# Side-chain swaps in a nanobody against a *Ligilactobacillus salivarius* phage-associated protein

The target was a phage-associated protein from *Ligilactobacillus salivarius*.

Target sequence: MIYIFFYNKETFKYIGADTIADDTQVPANATLVEPVDENGVGLYDPAWNTETQTWTGISESEWLKKHGVVEEPSLEQKLQAKQTVLIAGLAKDVKTLQGAVKTLVMQNAMNAKGDK

Starting nanobody sequence: EVQLLESGGGEVQPGGSLRLSCAASGFTSLFFYESWYRQAPGKQREWVSTITLTGRTYYAESVKGRFTISRDNAKNTLYLQMSSLRAEDTAVYYCAKSDFSSGGYYDSDILYDYWGQGTLVTVKP

Computed backbone of the complex, before any changes:
Amino acid sequence: MIYIFFYNKETFKYIGADTIADDTQVPANATLVEPVDENGVGLYDPAWNTETQTWTGISESEWLKKHGVVEEPSLEQKLQAKQTVLIAGLAKDVKTLQGAVKTLVMQNAMNAKGDK
Amino acid sequence: EVQLLESGGGEVQPGGSLRLSCAASGFTSLFFYESWYRQAPGKQREWVSTITLTGRTYYAESVKGRFTISRDNAKNTLYLQMSSLRAEDTAVYYCAKSDFSSGGYYDSDILYDYWGQGTLVTVKP
């Protein structure tokens, strides 16, 4: 059994790993090269380069930007924010109605000595 | 959809041994990092050990030489063999796993997308 490492066919970003039998042909969007640096430490957000047959990571500072410091909104994030605002408005309305109904139902059930 | 379930915790005398297990379900590929964390009463959760996708292992200094991380990919199970246990090893132990590479940040809890509920290890006289 040997490890194989998959990449996205369009972005070339690492997407997962699996094992195959030693004599099995490697799938088209996979490589035998582990996405690690020269010290065997995992690369940040690795992308496969088909010309060099190597993985390229982003810098630690860029990775930290994406995962906890500063991140600029993409178009997709802006669209998701609009959807989130709409969903939040609907969820607020639903929560208000559910809360009122639950309070009445639970108080009636408790007053009648019913189960929750 | 990925669920992690720890087991193997319990009471043990100082110097004793325990083997913790973490069974995974609902996954579709191998995890890039698989780790154990622990949280003692009144303390912050701390990293214990990591095994990488291809089997490299790393340990916190406080457990080196006493704990061994391993896994069985056929059983989808991560293990922590604990030996020479001490009172300070008393904690709830958590299994954590990540699908993606994060460089050398495998010992940072922000990296892990999946966590178990924990299993209690008590080392008593």

All structures and binding effects described here, however plausible, were computed rather than measured.

## 1. L30V and F32Q

Computationally, the binder carrying L30V and F32Q in CDR1 bound less favorably than the starting design, which remained the reference (the best design so far). Leu30 had rested against target Tyr3, Ala17 and Asp18, and Phe32 against Tyr14, Pro35 and Gly42. The variant could not be placed reliably. Reduced hydrophobic contact was a likely cause, although neither swap was isolated.

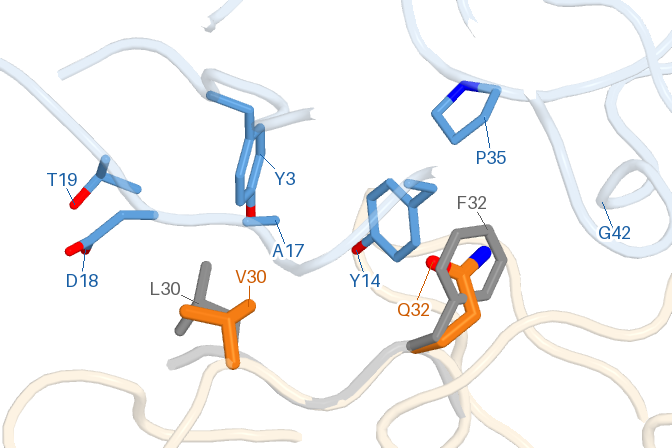
L30V and F32Q on the earlier pose near target Tyr3, Tyr14 and Pro35, with old side chains gray, new ones orange and target residues blue. Each close-up shows one of several predicted models, with close polar atoms joined by dashes; the discussion ignores those that don't recur across predictions.

## 2. S101P

The S101P variant was predicted to bind more strongly than the reference, and replaced it. In CDR3, Ser101 had hydrogen-bonded to the backbone of target Leu43. Proline instead nestled among target loop residues Tyr14, Pro35, Gly42 and Pro46, while binder Phe32 lost contact with Tyr14. The compact ring's packing, perhaps with a stiffer CDR3, apparently outweighed the lost bond.

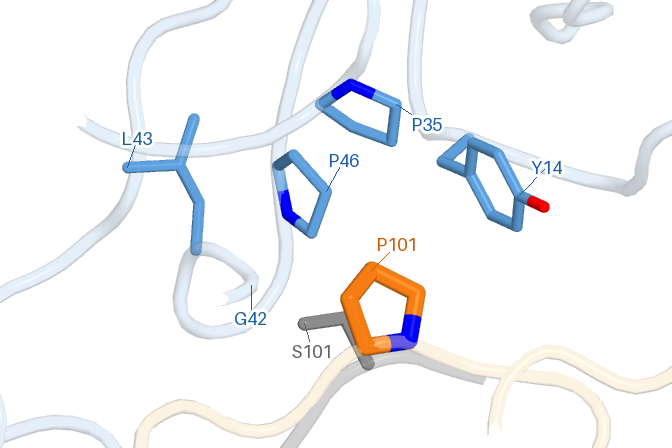
S101P among target Tyr14, Pro35, Gly42, Leu43 and Pro46.

## 3. R56K and S108R

With R56K and S108R, predicted affinity was about that of the reference, which was retained. In CDR2, Arg56 had hydrogen-bonded to the backbone of target Asn39, whereas lysine only grazed Asn39 and Gly40, suggesting that the bond contributed little. CDR3 position 108 made no lasting target contact with either side chain.

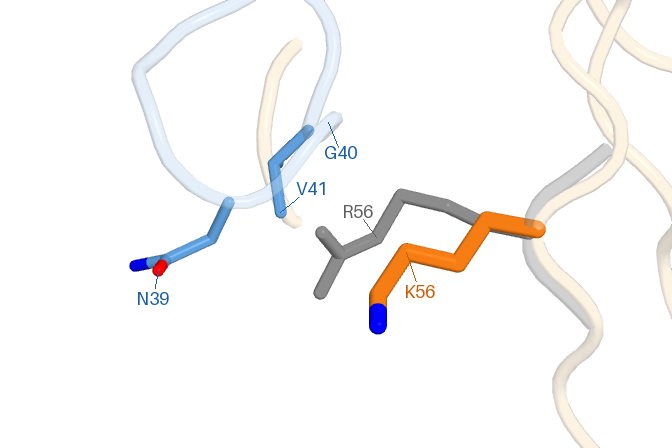
R56K beside target Asn39, Gly40 and Val41.

## 4. L53F

Computationally, the binder carrying L53F bound far less favorably than the reference. Leu53, in CDR2, had lain against target strand residues Tyr3 and Phe5, its backbone hydrogen-bonded to Tyr3. No dependable pose emerged with phenylalanine, whose rigid ring may have been too large for this site.

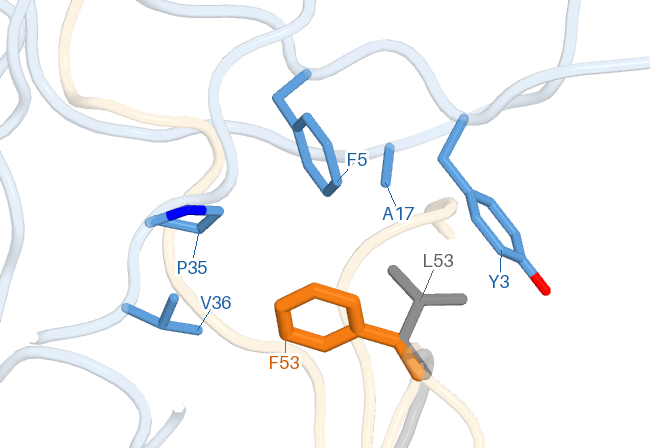
L53F on the earlier pose, near target Tyr3 and Phe5.

## 5. G103Y

The G103Y variant was predicted to bind much less strongly than the reference. Gly103, in CDR3, had formed a main-chain hydrogen bond with target Gly42, and the tyrosine variant had no convincing placement. Such a close approach of backbones probably left little room for a side chain.

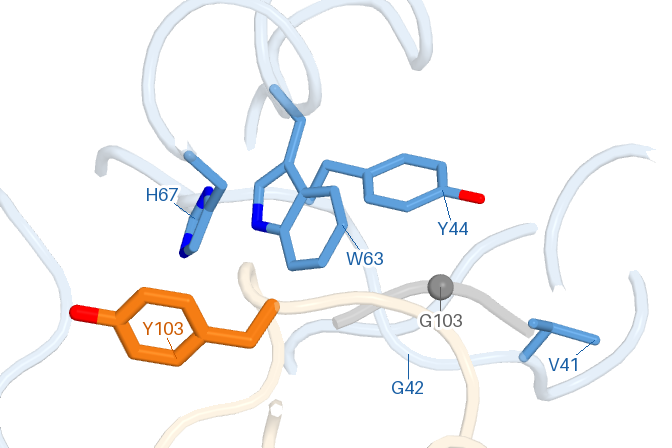
G103Y on the earlier pose, near target Val41, Gly42 and Tyr44.

## 6. G103L

The G103L variant's modelled affinity was far lower than that of the reference. Replacing the glycine bonded to target Gly42 again left the pose uncertain. Since leucine is aliphatic, the difficulty seemed to lie in bulk or lost backbone freedom rather than aromaticity.

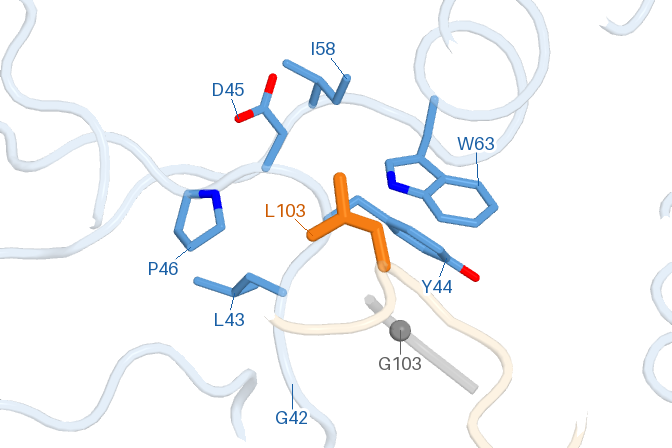
G103L on the earlier pose, near target Gly42, Tyr44 and Trp63.

## 7. D99L and S108R

Computationally, the binder carrying D99L and S108R in CDR3 bound more favorably than the reference, and both swaps were carried forward. Leu99, like aspartate before it, only brushed target Tyr14. Arg108 came marginally into contact with target Val69, and binder Pro101 lost its contact with Pro35. These contacts did not explain the gain, and neither swap was tested alone.

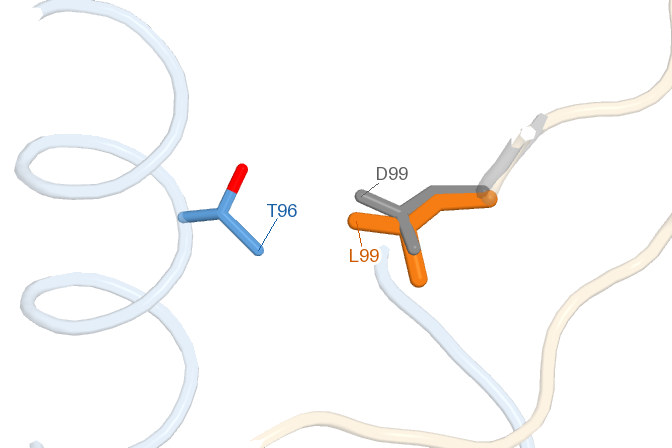
D99L shown with target Thr96.

## 8. P101M

The P101M variant was predicted to bind far more weakly than the reference. Pro101 had fitted against target Tyr14, Gly42 and Pro46, but methionine yielded no trustworthy pose. Hydrophobicity alone therefore seemed insufficient, as a long, flexible side chain offers neither proline's shape nor its backbone restraint.

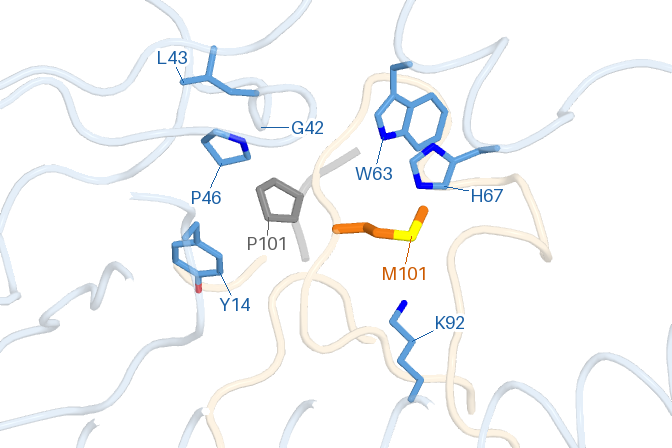
P101M on the earlier pose, near target Tyr14, Gly42 and Pro46.

## 9. S29F

The S29F variant's predicted affinity exceeded that of the reference, and the swap was kept. In CDR1, Ser29 had scarcely reached target Gly16 and Ala17. Phenylalanine spanned the target's Ile15–Ala17 strand, Pro73, and helical Lys78 and Ala81, plausibly burying more nonpolar surface.

The pose also shifted, bringing binder Phe27 against target Lys78, Leu79 and Lys82. In exchange, binder Asn73 lost its hydrogen bond to target Tyr3, and binder Phe100 and Tyr105 left target Ile15 and Tyr44, respectively.

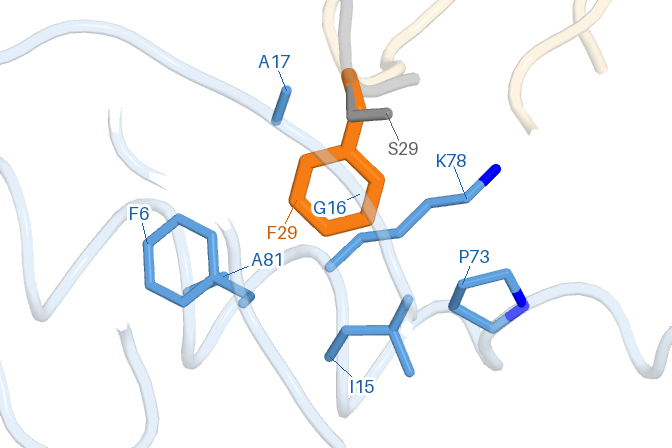
S29F among target Ile15, Gly16, Ala17, Pro73, Lys78 and Ala81.

## 10. D109R

Computationally, the binder carrying D109R bound comparably to the reference, and the swap was not kept. In CDR3, Asp109 had sat near the like charge of target Glu60, with which arginine formed a salt bridge. Meanwhile, binder Tyr114 lost a hydrogen bond to target Glu72. That loss, or the cost of desolvating the charges, may have offset the pairing.

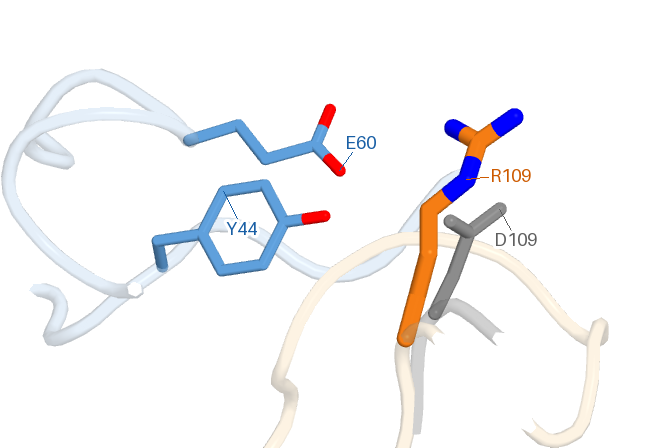
D109R beside target Tyr44 and Glu60.

## 11. F29S and L30S

The variant with F29S and L30S was predicted to bind less strongly than the reference. Ser29 gave up the ring's broad packing. Ser30 kept leucine's backbone hydrogen bond and contact with target Ala17, but lost Tyr3 and Asp18.

As the pose shifted, the contacts lost with S29F returned, but binder Phe27 left target Lys78 and Lys82, and binder Thr54 left target Tyr3. Diminished CDR1 packing probably accounted for the decline, in unknown shares between the swaps.

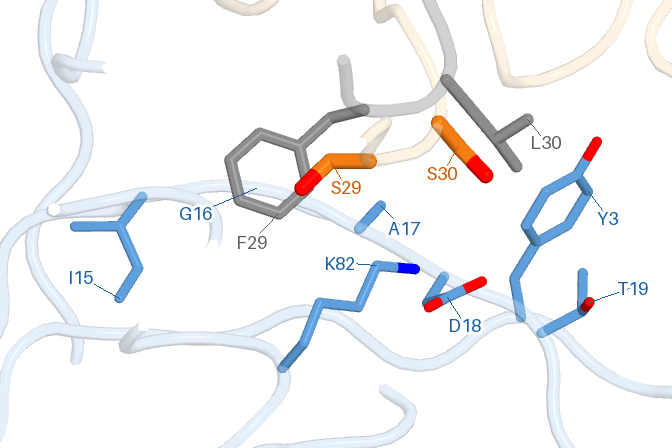
F29S and L30S near target Tyr3, Ala17 and Asp18.

## 12. G103W

The G103W variant's computed affinity fell far below that of the reference. Tryptophan leaned on target Tyr44, but glycine's backbone bond to Gly42 disappeared. The binder moved, separating its Phe29 from target Pro73 and its Leu111 from Gly68. Accommodating the indole apparently disturbed even distant contacts.

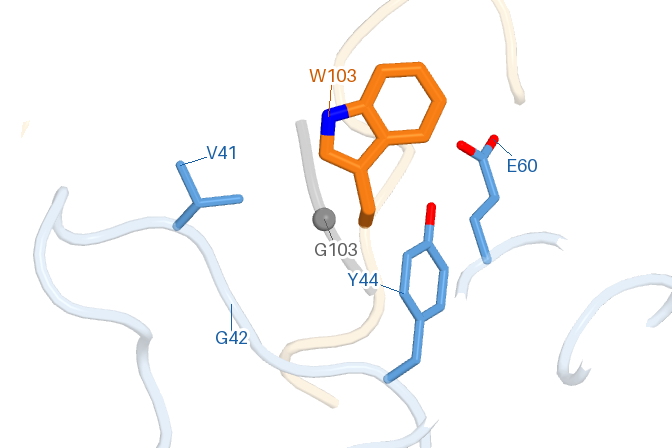
G103W beside target Val41, Gly42 and Tyr44.

## 13. F27L

Computationally, the binder carrying F27L bound more favorably than the reference, and succeeded it. In CDR1, leucine preserved phenylalanine's packing against target Lys78, Leu79 and Lys82, and its backbone gained a hydrogen bond to Lys78. Binder Asn73 and Tyr105 formed hydrogen bonds to target Tyr3 and Glu60, respectively, while binder Thr54 and Leu111 lost contact with target Tyr3 and Gly68. The smaller side chain may have seated better against the helix.

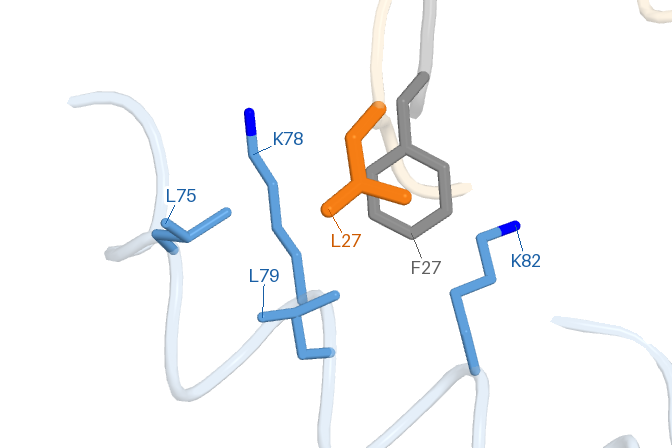
F27L beside target Leu75, Lys78, Leu79 and Lys82.

## 14. F29S

The F29S variant was predicted to bind less strongly than the reference. Serine hydrogen-bonded to the backbone of target Ala17 but surrendered the ring's packing, which by then included target Phe6. The pose shifted, and binder Pro101 lost contact with target Pro35. This isolated swap suggested that a polar bond could not replace the aromatic contacts.

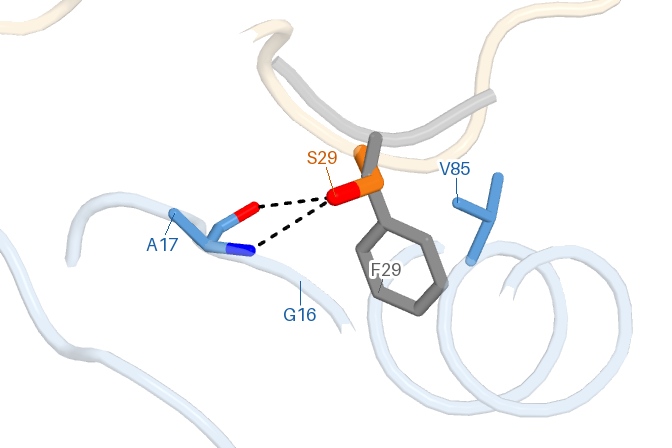
F29S near target Gly16, Ala17 and Val85.

## 15. G103F

The G103F variant's predicted affinity was lower than that of the reference. Phenylalanine met target Val41 at the expense of the backbone bond to Gly42. Binder Phe32 exchanged target Gly42 for Glu34, while target Tyr3 regained contact with binder Thr54 but lost its bond to binder Asn73. Though milder, the penalty again pointed to a need for glycine.

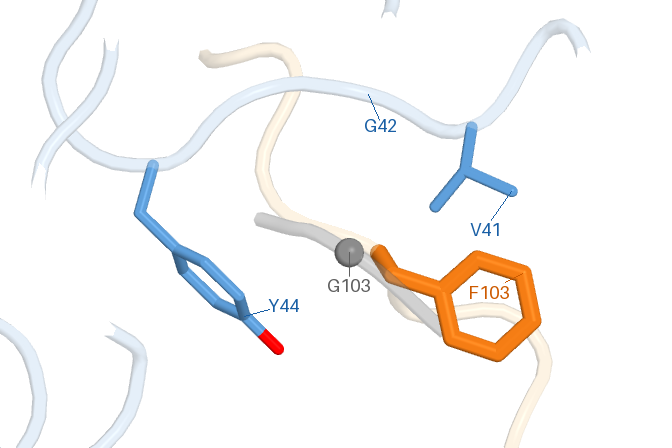
G103F beside target Val41, Gly42 and Tyr44.

## 16. I110Q

Computationally, the binder carrying I110Q bound comparably to the reference, which stayed unchanged. Both side chains at this CDR3 position only skimmed target His67, which probably explained the tolerance. A new contact between binder Leu99 and target Pro73 brought no evident benefit.

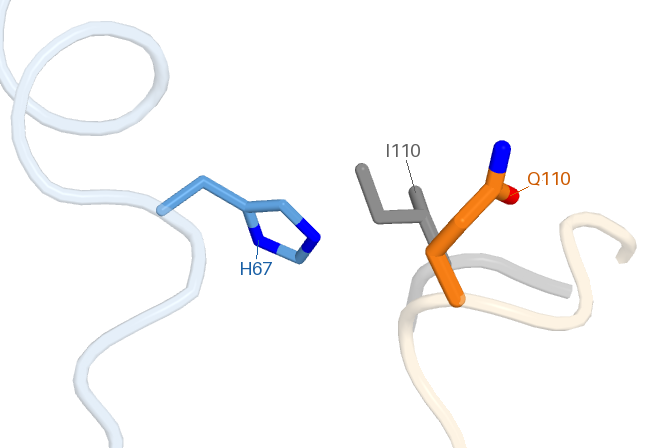
I110Q beside target His67.

## The final design and what the predictions favored

The best design overall was variant 13, carrying F27L, S29F, D99L, S101P and S108R. It was predicted to bind far better than the start, with moderate confidence in the modelled interface.

Final sequence: EVQLLESGGGEVQPGGSLRLSCAASGLTFLFFYESWYRQAPGKQREWVSTITLTGRTYYAESVKGRFTISRDNAKNTLYLQMSSLRAEDTAVYYCAKSLFPSGGYYDRDILYDYWGQGTLVTVKP

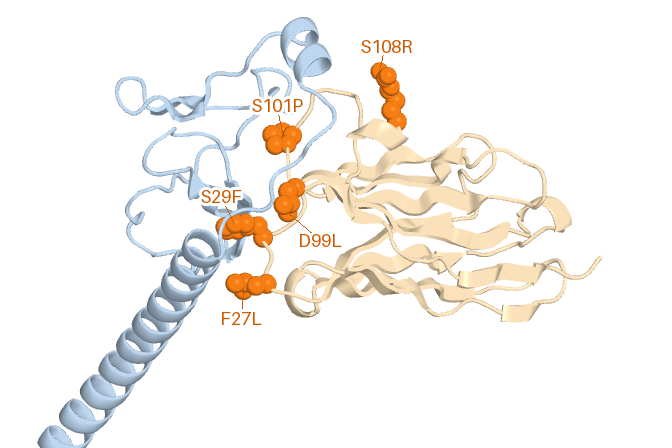
The final complex, with the target pale blue, the binder pale orange and side chains differing from the start as orange spheres.

The predictions favored closely fitted nonpolar side chains supported by backbone hydrogen bonds. In the binder's CDR1, this meant leucine at 27 against the target helix and phenylalanine at 29 between helix and strand. Leu30 and Phe32 also appeared worth keeping, though they were changed only in paired swaps. In CDR2, leucine was preferred to phenylalanine at 53. In CDR3, proline at 101 and glycine at 103 suited the target loop around Gly42, while binder Phe100, Ser102 and Tyr105 supplied further contacts but were never varied.

Swaps at binder positions 56, 109 and 110 offered no clear predicted gain, even with a new salt bridge. The changes to avoid were serine at 29, an aromatic ring at 53, a long flexible chain at 101 and, most consistently, bulk at 103.